# Changing a minibinder against a DUF5071 protein

The target was a DUF5071 domain-containing protein from Leotiomycetes, or possibly one domain of it.

Target sequence: MMSSQDRTLSPSQRTLLPKSKMDTEAVEHITHLDACTLEPLIPDLLGWIQDANWPIARPIVELLRKHTSIVVEPVRKILRDEAGEKDDGEWKHNCLTSLVAEMDREYKMLLRKELVRMAKLPTKEEKEWETADTAKEILEELGPFFANNPGILRSM

Starting binder, 68 residues: MSTKEEFREAIALLDRGIENPKISREQKIAARRSRKYYLKWLAEGTDEDASEEEKEHSEATLAFLRSQ

The two are predicted to dock like this:
């Protein structure tokens, strides 16, 4: 799975993307695409949840929640500052609260390194946008038994 | 009061709200989002290109903070 920076969408793929924060028609069409067609679009679609107040943000979140297995890696790249705009705390916060927090445990576990880093070593933006605290809460929800990341819950 | 002065006053209220330890995390997020909008509008000198959602969010956030 590659971010939009690592691959180029074809002209026909680009025409599928929303044209503005108000482009609800594009999102309605995208909702009906199969996973194979949708997958290369996901990095660009995640750009529209940078602001949770944008009209197409919620419909996109609802769509992406149905496709967790192909959303995890694009989200990881955002949390690592590898998906375009660097250290966008609002974007990270929205990804955590709208997508990661709603993922089944197995998918949350795939993002444990990123969650631990945000909880232990947050950036200035991650502090300001409450992203670090959200990461801590997600880690706590994974339960008392963390085979690979128990340190967060014990650091008082 | 000029339009830019109104934006600066909104930003000042939002900054005070964000620093208030009694507001919730969600209220801080709302205030930071509104502050982002007002900074953009201040730089442009106008909010004429703002969406209705952005204006409604900002009005509700300021009203909440004024009530505190």
């Amino acid at each position: 799975m590659m971010s939009s920076q690592d691959r180029t969408l074809s002209p026909s793929q680009r025409t599928l993307l929303p044209k503005s924060k108000m482009d609800t028609e594009a999102v309605e069409h995208i909702t009906h695409l199969d996973a194979c067609t949708l997958e290369p679009l996901i990095p660009d679609l995640l750009g529209w949840i940078q602001d949770a107040n944008w009209p197409i943000a919620r419909p996109i979140v609802e769509l992406l929640r149905k496709h967790t297995s192909i959303v995890v890696e694009p989200v990881r790249k955002i949390l690592r500052d590898e998906a375009g705009e660097k250290d966008d705390g609002e974007w990270k916060h929205n990804c955590l609260t709208s997508l990661v927090a709603e993922m089944d445990r197995e998918y949350k576990m795939l993002l444990r390194k990123e969650l631990v880093r945000m909880a232990k070593l947050p950036t200035k933006e991650e502090k300001e946008w409450e992203t670090a605290d959200t990461a801590k809460e997600i880690l706590e929800e994974l339960g008392p038994f963390f085979a690979n990341n128990p340190g967060i819950l014990r650091s008082m | 009061m000029s339009t830019k002065e109104e934006f600066r006053e909104a930003i000042a209220l939002l900054d005070r709200g964000i620093e208030n330890p009694k507001i919730s995390r969600e209220q801080k997020i709302a205030a930071r989002r509104s502050r982002k909008y007002y900074l953009k509008w201040l730089a442009e000198g106008t909010d004429e290109d703002a969406s209705e959602e952005e204006k409604e969010h900002s009005e509700a956030t300021l009203a909440f903070l004024r009530s505190q």

The site on the target included Glu90, His93, Asn94, Glu128, Trp129, Asp133, Thr134 and Glu137 in helices, and Lys21, Met22, Asp51, Ala52, Asn53, Trp54, Pro55 and Glu130 in loops. The binder faced it with helices 2 and 3. Every structure and outcome here was computed, and none was measured in a laboratory.

Each mutant was built on the running best, initially the starting binder, and compared with it. Residues belong to the binder unless identified as the target's.

## 1. Arg32Tyr/Glu54Gln

The Arg32Tyr/Glu54Gln mutant was predicted to be severely impaired in binding. In helix 2, Arg32 had lain against the target's Glu128 and Trp129, engaging that glutamate through a salt bridge and a backbone hydrogen bond. In helix 3, Glu54 had paired with the target's Lys21. Neutral replacements cannot form salt bridges, a plausible cause, though the mutant could not be placed reliably.

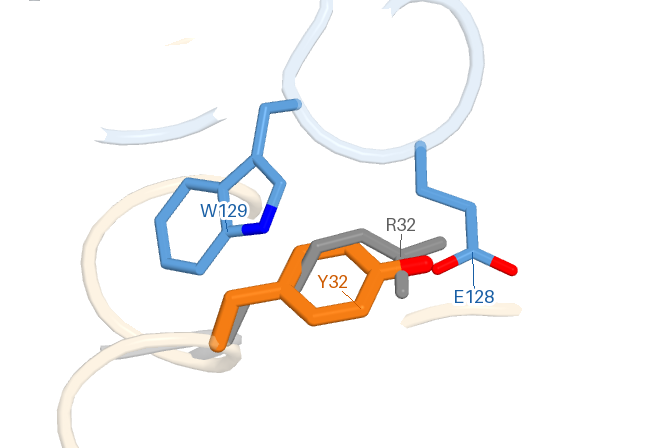
Arg32Tyr overlaid on the earlier pose, with the old side chain gray, the new one orange and the target's Glu128 and Trp129 blue. The close-ups each come from a single predicted structure, whose polar contacts are dashed; some don't hold up in repeat predictions, and the text doesn't count them.

## 2. Lys28Arg/Glu59Arg

The sequence containing Lys28Arg/Glu59Arg was predicted to bind more tightly. Lys28 in helix 2 had only grazed the target's Glu130, whereas arginine, with its longer reach, formed a salt bridge there. Arg25 also gained contact with the target's Asp133. Position 59 in helix 3 had no lasting partner either way, although its charge reversal may have suited the acidic site. Both changes were carried forward.

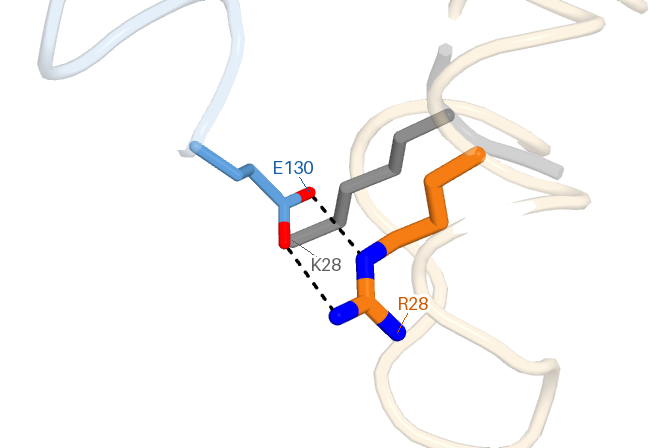
Lys28Arg with the target's Glu130.

## 3. Glu26Ser/Arg28Lys

The Glu26Ser/Arg28Lys mutant was predicted to bind far less avidly than the running best. Returning to lysine gave up the salt bridge to the target's Glu130, and a new hydrogen bond from Glu54 to the target's Trp54 apparently did not compensate. Position 26 in helix 2 made no steady contact before or after, but could still have contributed.

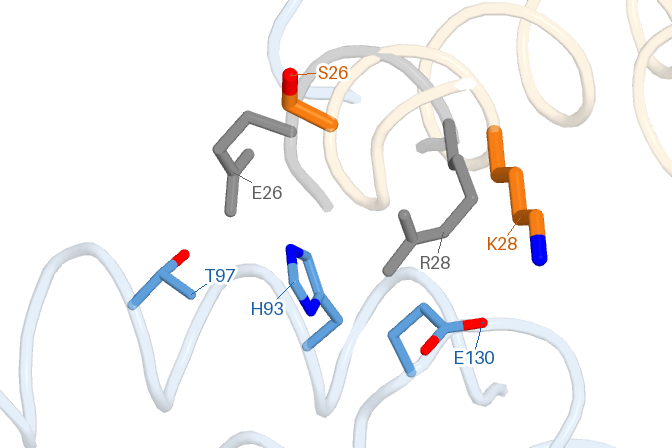
Arg28Lys and Glu26Ser with the target's His93, Thr97 and Glu130.

## 4. Glu26Asn/Glu54Tyr

In the Glu26Asn/Glu54Tyr mutant, the modelled association was much weaker than in the running best. Tyr54 rested against the target's Asn53, replacing the salt bridge to its Lys21, and Ile29 lost touch with the target's Glu130. Asn26 found no partner. Losing the charge pair may have mattered, but this mutant removed acids at both positions.

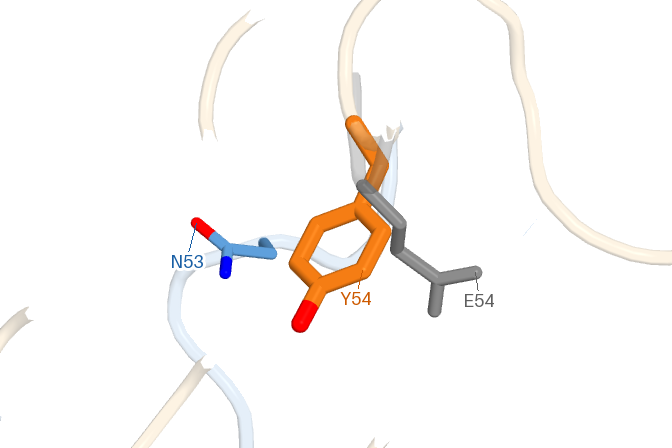
Glu54Tyr beside the target's Asn53, with the old binder overlaid on the new pose.

## 5. Arg25His/Lys36Tyr

Arg25His/Lys36Tyr rendered the binder far less potent at binding in the prediction. Within helix 2, Arg25 had formed salt bridges to the target's Glu130 and Glu137, and Lys36 to its Asp51 and Glu90. No dependable pose emerged. Histidine is short and mostly uncharged, and tyrosine is neutral, so both acidic patches probably lost their partners.

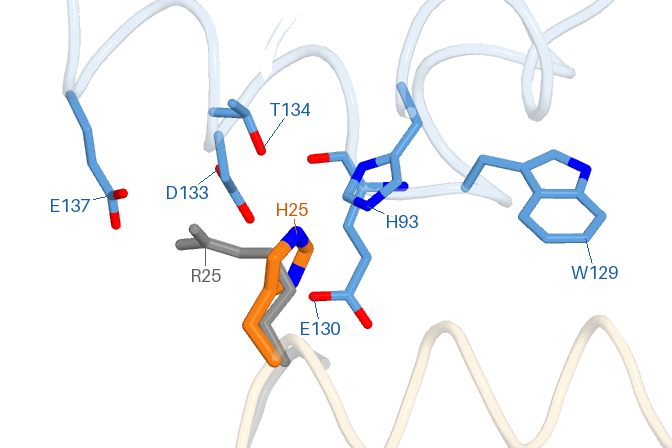
Arg25His overlaid on the earlier pose, near the target's Glu130, Asp133 and Glu137.

## 6. Arg28Tyr/Arg32Gln

For Arg28Tyr/Arg32Gln, the computed effect on binding was strongly unfavorable. Arg28 had paired with the target's Glu130, while Arg32 had lain along its Glu128 and Trp129. The mutant's placement was uncertain, but removing positive charges beside these glutamates was a likely cause.

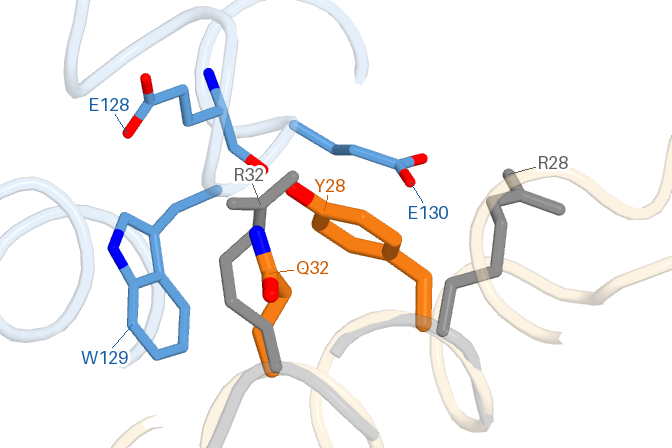
Arg28Tyr and Arg32Gln overlaid on the earlier pose, with the target's Glu128, Trp129 and Glu130.

## 7. Glu26Lys/Arg33Lys

Predicted binding was greatly impaired in the Glu26Lys/Arg33Lys mutant. Like the arginine before it in helix 2, Lys33 touched the target's Trp129 and paired with its Glu90. It left the target's Asn53, however, and paired with its Asp51, which Lys36 released. The lysines may have competed for that acid. Lys26 made no steady contact, and the contacts alone poorly explained so large a drop.

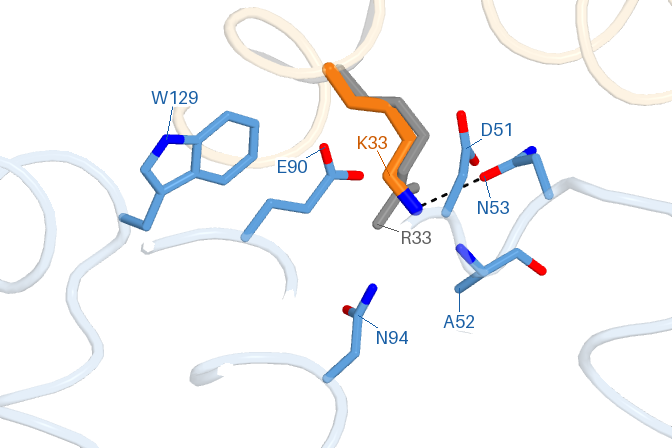
Arg33Lys among the target's Asp51, Asn53, Glu90 and Trp129.

## 8. Ile29Thr/Arg32Lys

The sequence containing Ile29Thr/Arg32Lys was expected to bind much more loosely. Ile29 in helix 2 had nestled against the target's His93, Trp129 and Glu130; the smaller, polar threonine reached only the tryptophan. Lys32 preserved arginine's contacts and added a salt bridge to the target's Glu130, while Glu54 gained a hydrogen bond to the target's Trp54. Lost nonpolar packing seemed the likelier cause, though neither change was tested alone.

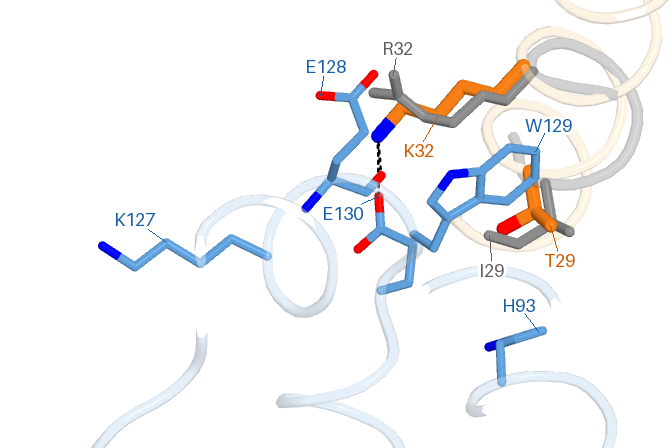
Arg32Lys and Ile29Thr with the target's His93, Glu128, Trp129 and Glu130.

## 9. Arg32Tyr/Glu53Tyr

By prediction, the Arg32Tyr/Glu53Tyr mutant bound far less avidly than the running best. Tyr32 still lay against the target's Glu128 and Trp129 but lacked the backbone hydrogen bond, and Arg25 lost its salt bridge to the target's Glu130. In helix 3, Tyr53 kept glutamate's contact with the target's Pro55 and added its Asn53. Aromatic packing seemed a poor substitute for arginine's polar interactions.

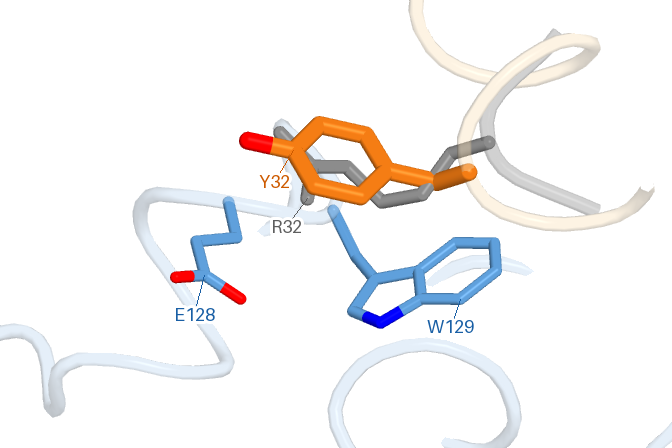
Arg32Tyr with the target's Glu128 and Trp129.

## 10. Arg25Tyr/Lys36Tyr

In the Arg25Tyr/Lys36Tyr mutant, the computed association was far weaker than in the running best, with no trustworthy pose. Tyrosines could not reproduce the salt bridges from Arg25 to the target's Glu130 and Glu137, or from Lys36 to its Asp51 and Glu90. Because mutant 5 also carried Lys36Tyr, that change alone might have explained both results.

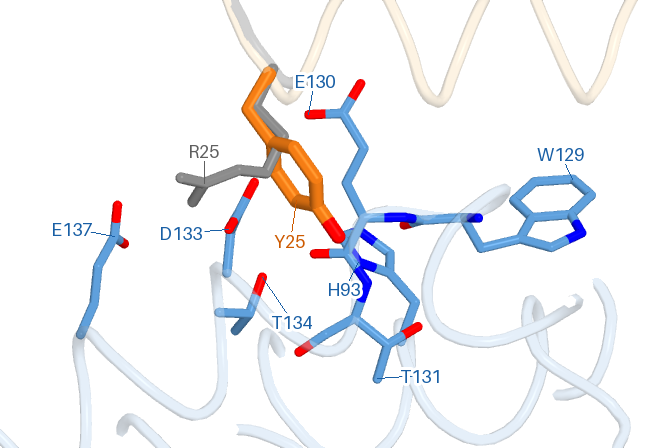
Arg25Tyr overlaid on the earlier pose, near the target's Glu130, Asp133 and Glu137.

## 11. Ile29Val/Arg33Ile

Ile29Val/Arg33Ile sharply reduced the binder's predicted binding potency, and left its position uncertain. Valine offered less surface than Ile29 had presented to the target's His93 and Trp129. Isoleucine at 33 had neither the charge nor the length with which arginine had reached the target's Glu90. Either loss could have been responsible.

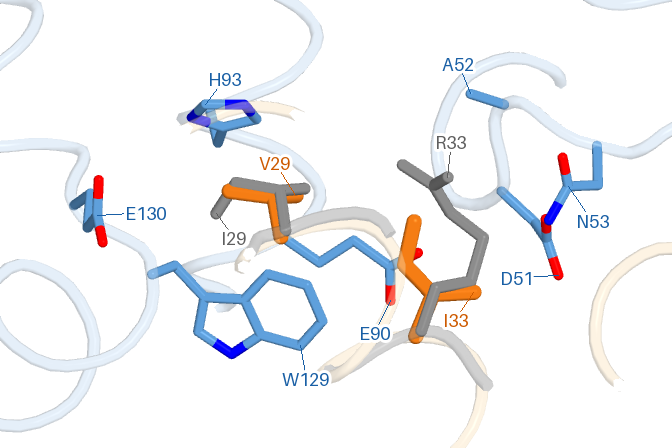
Arg33Ile and Ile29Val with the target's Asp51, Glu90, His93 and Trp129.

## 12. Lys36Glu/Tyr37Phe

The predicted effect of Lys36Glu/Tyr37Phe on binding was highly unfavorable. No reliable pose was found, but glutamate would probably repel the target's Asp51 and Glu90, which Lys36 had attracted. Next door in helix 2, phenylalanine lacked the hydroxyl that let Tyr37 hydrogen-bond to the same aspartate.

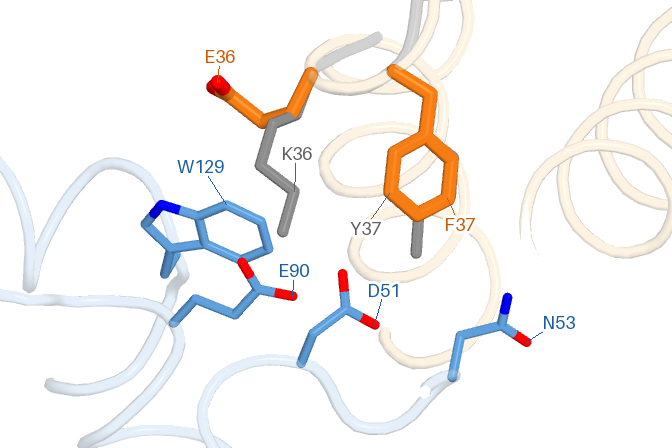
Lys36Glu and Tyr37Phe overlaid on the earlier pose, near the target's Asp51, Asn53 and Glu90.

## 13. Glu26Pro/Arg28Tyr

The Glu26Pro/Arg28Tyr mutant was computed to be badly impaired in binding, and its placement was unresolved. Tyrosine could not maintain Arg28's salt bridge to the target's Glu130. Glu26 had no steady contact to lose, but proline lacks a backbone amide hydrogen and may have disturbed helix 2.

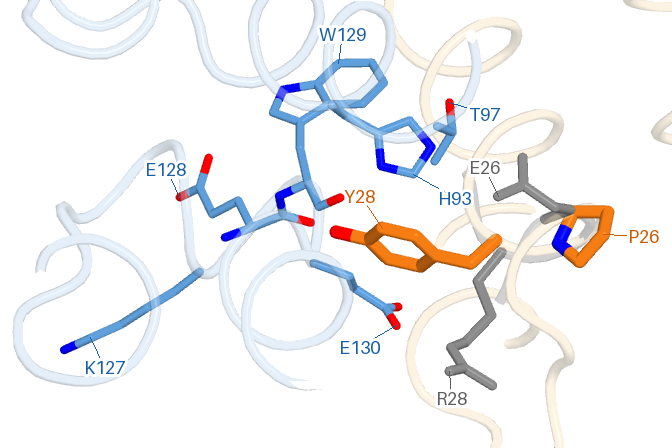
Arg28Tyr and Glu26Pro overlaid on the earlier pose, near the target's His93, Trp129 and Glu130.

## 14. Glu26Asp/Glu53Pro

The sequence containing Glu26Asp/Glu53Pro was predicted to bind more tightly. Pro53 met the target's Asn53 as well as its Pro55, and Ser51 in the binder's loop also reached that target proline. Arg33 gained a hydrogen bond to the target's Asn94, although Arg25's salt bridge and Ile29's contact with the target's Glu130 disappeared.

Tyr53 had touched the same residues in mutant 9, so any benefit from proline may have come from stiffening the start of helix 3. Asp26 retained the negative charge and still had no partner. The pair was carried forward.

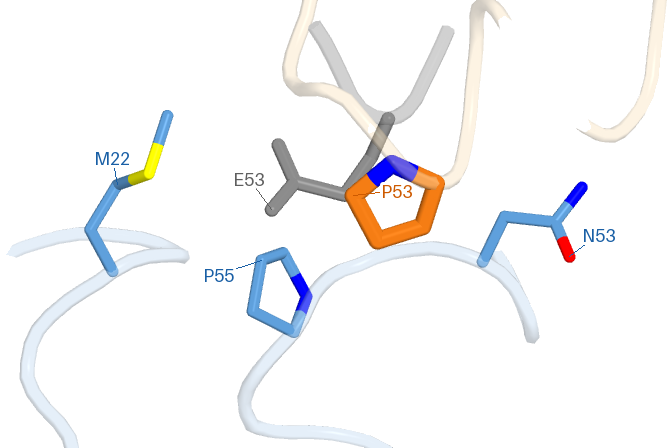
Glu53Pro with the target's Met22, Asn53 and Pro55.

## 15. Thr3Leu/Tyr37His

The Thr3Leu/Tyr37His mutant was expected to bind less avidly than the running best. Tyr37 had lain against the target's Asp51 and hydrogen-bonded to both it and the target's Asn53. Histidine kept only the hydrogen bond to Asp51, perhaps because it is shorter. Pro53 also lost the target's Asn53, while Arg33 regained it and Ile29 recovered the target's Glu130. Position 3 in helix 1 had no steady contact in either form.

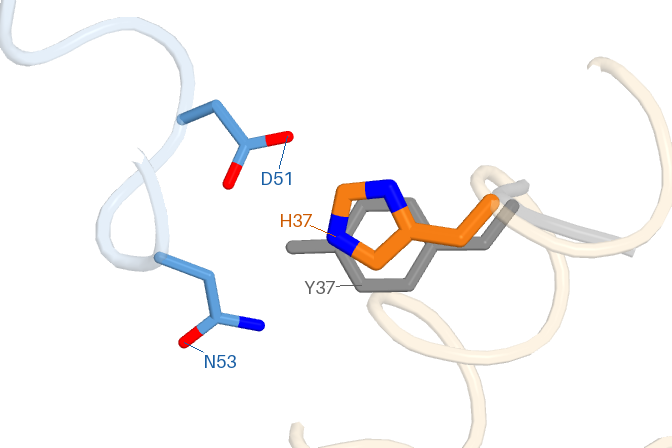
Tyr37His with the target's Asp51 and Asn53.

## 16. Phe7Trp/Ser58Gly

In the Phe7Trp/Ser58Gly mutant, the modelled association was stronger than in the running best. Neither position 7 in helix 1 nor position 58 in helix 3 made steady contact with the target, before or after. The contacts therefore offered no explanation, though the binder's internal packing may have shifted. Both changes were kept.

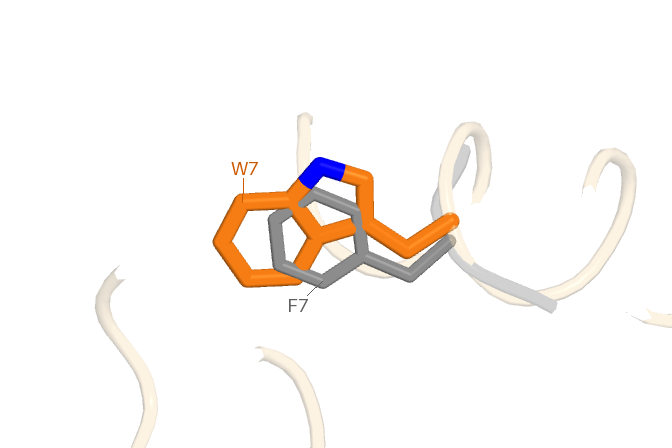
Phe7Trp, with no target residue near enough to draw.

## The resulting design

Mutant 16 was the best overall, combining Phe7Trp/Glu26Asp/Lys28Arg/Glu53Pro/Ser58Gly/Glu59Arg. It was predicted to bind far better than the starting binder, with a confidently modelled interface.

Final sequence: MSTKEEWREAIALLDRGIENPKISRDQRIAARRSRKYYLKWLAEGTDEDASEPEKEHGRATLAFLRSQ

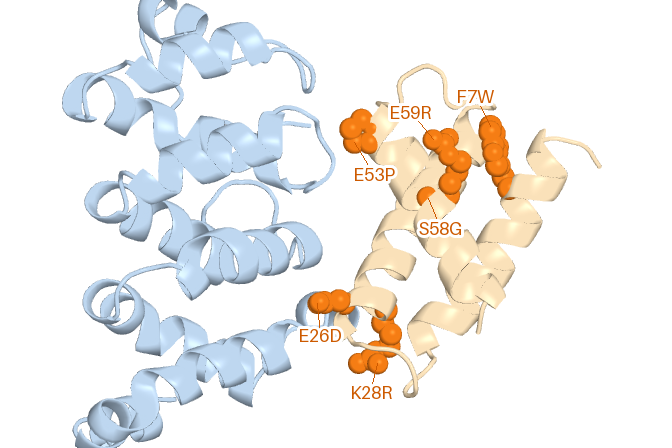
The final complex, with the target pale blue, the binder pale orange and side chains differing from the start as orange spheres.

## What this target wants

Since changes came in pairs, preferences at single positions remain inferences. The predictions favored a positively charged face on helix 2: Arg25 for the target's Asp133 and Glu137, Arg28 for its Glu130, Arg32 for its Glu128 and Trp129, Arg33 for its Glu90 and Asn94, and Lys36 for its Asp51 and Glu90. Alongside these, they favored nonpolar Ile29 against the target's His93 and Trp129, and Tyr37, with its long reach and hydroxyl, at the target's Asp51 and Asn53.

In helix 3, they favored compact Pro53 against the target's Pro55 and acidic Glu54 for its Lys21. His57 hydrogen-bonded to the target's Asn53, and the binder's loop residues Asp49 and Ser51 met the target's Lys21 and Met22, respectively, though none of the three was varied. An acid at binder position 26 was also favored, despite lacking a partner.

The predictions argued against neutralizing or reversing the interface charges of helix 2, exchanging its contacting arginines for lysine, shrinking Ile29 or replacing Tyr37.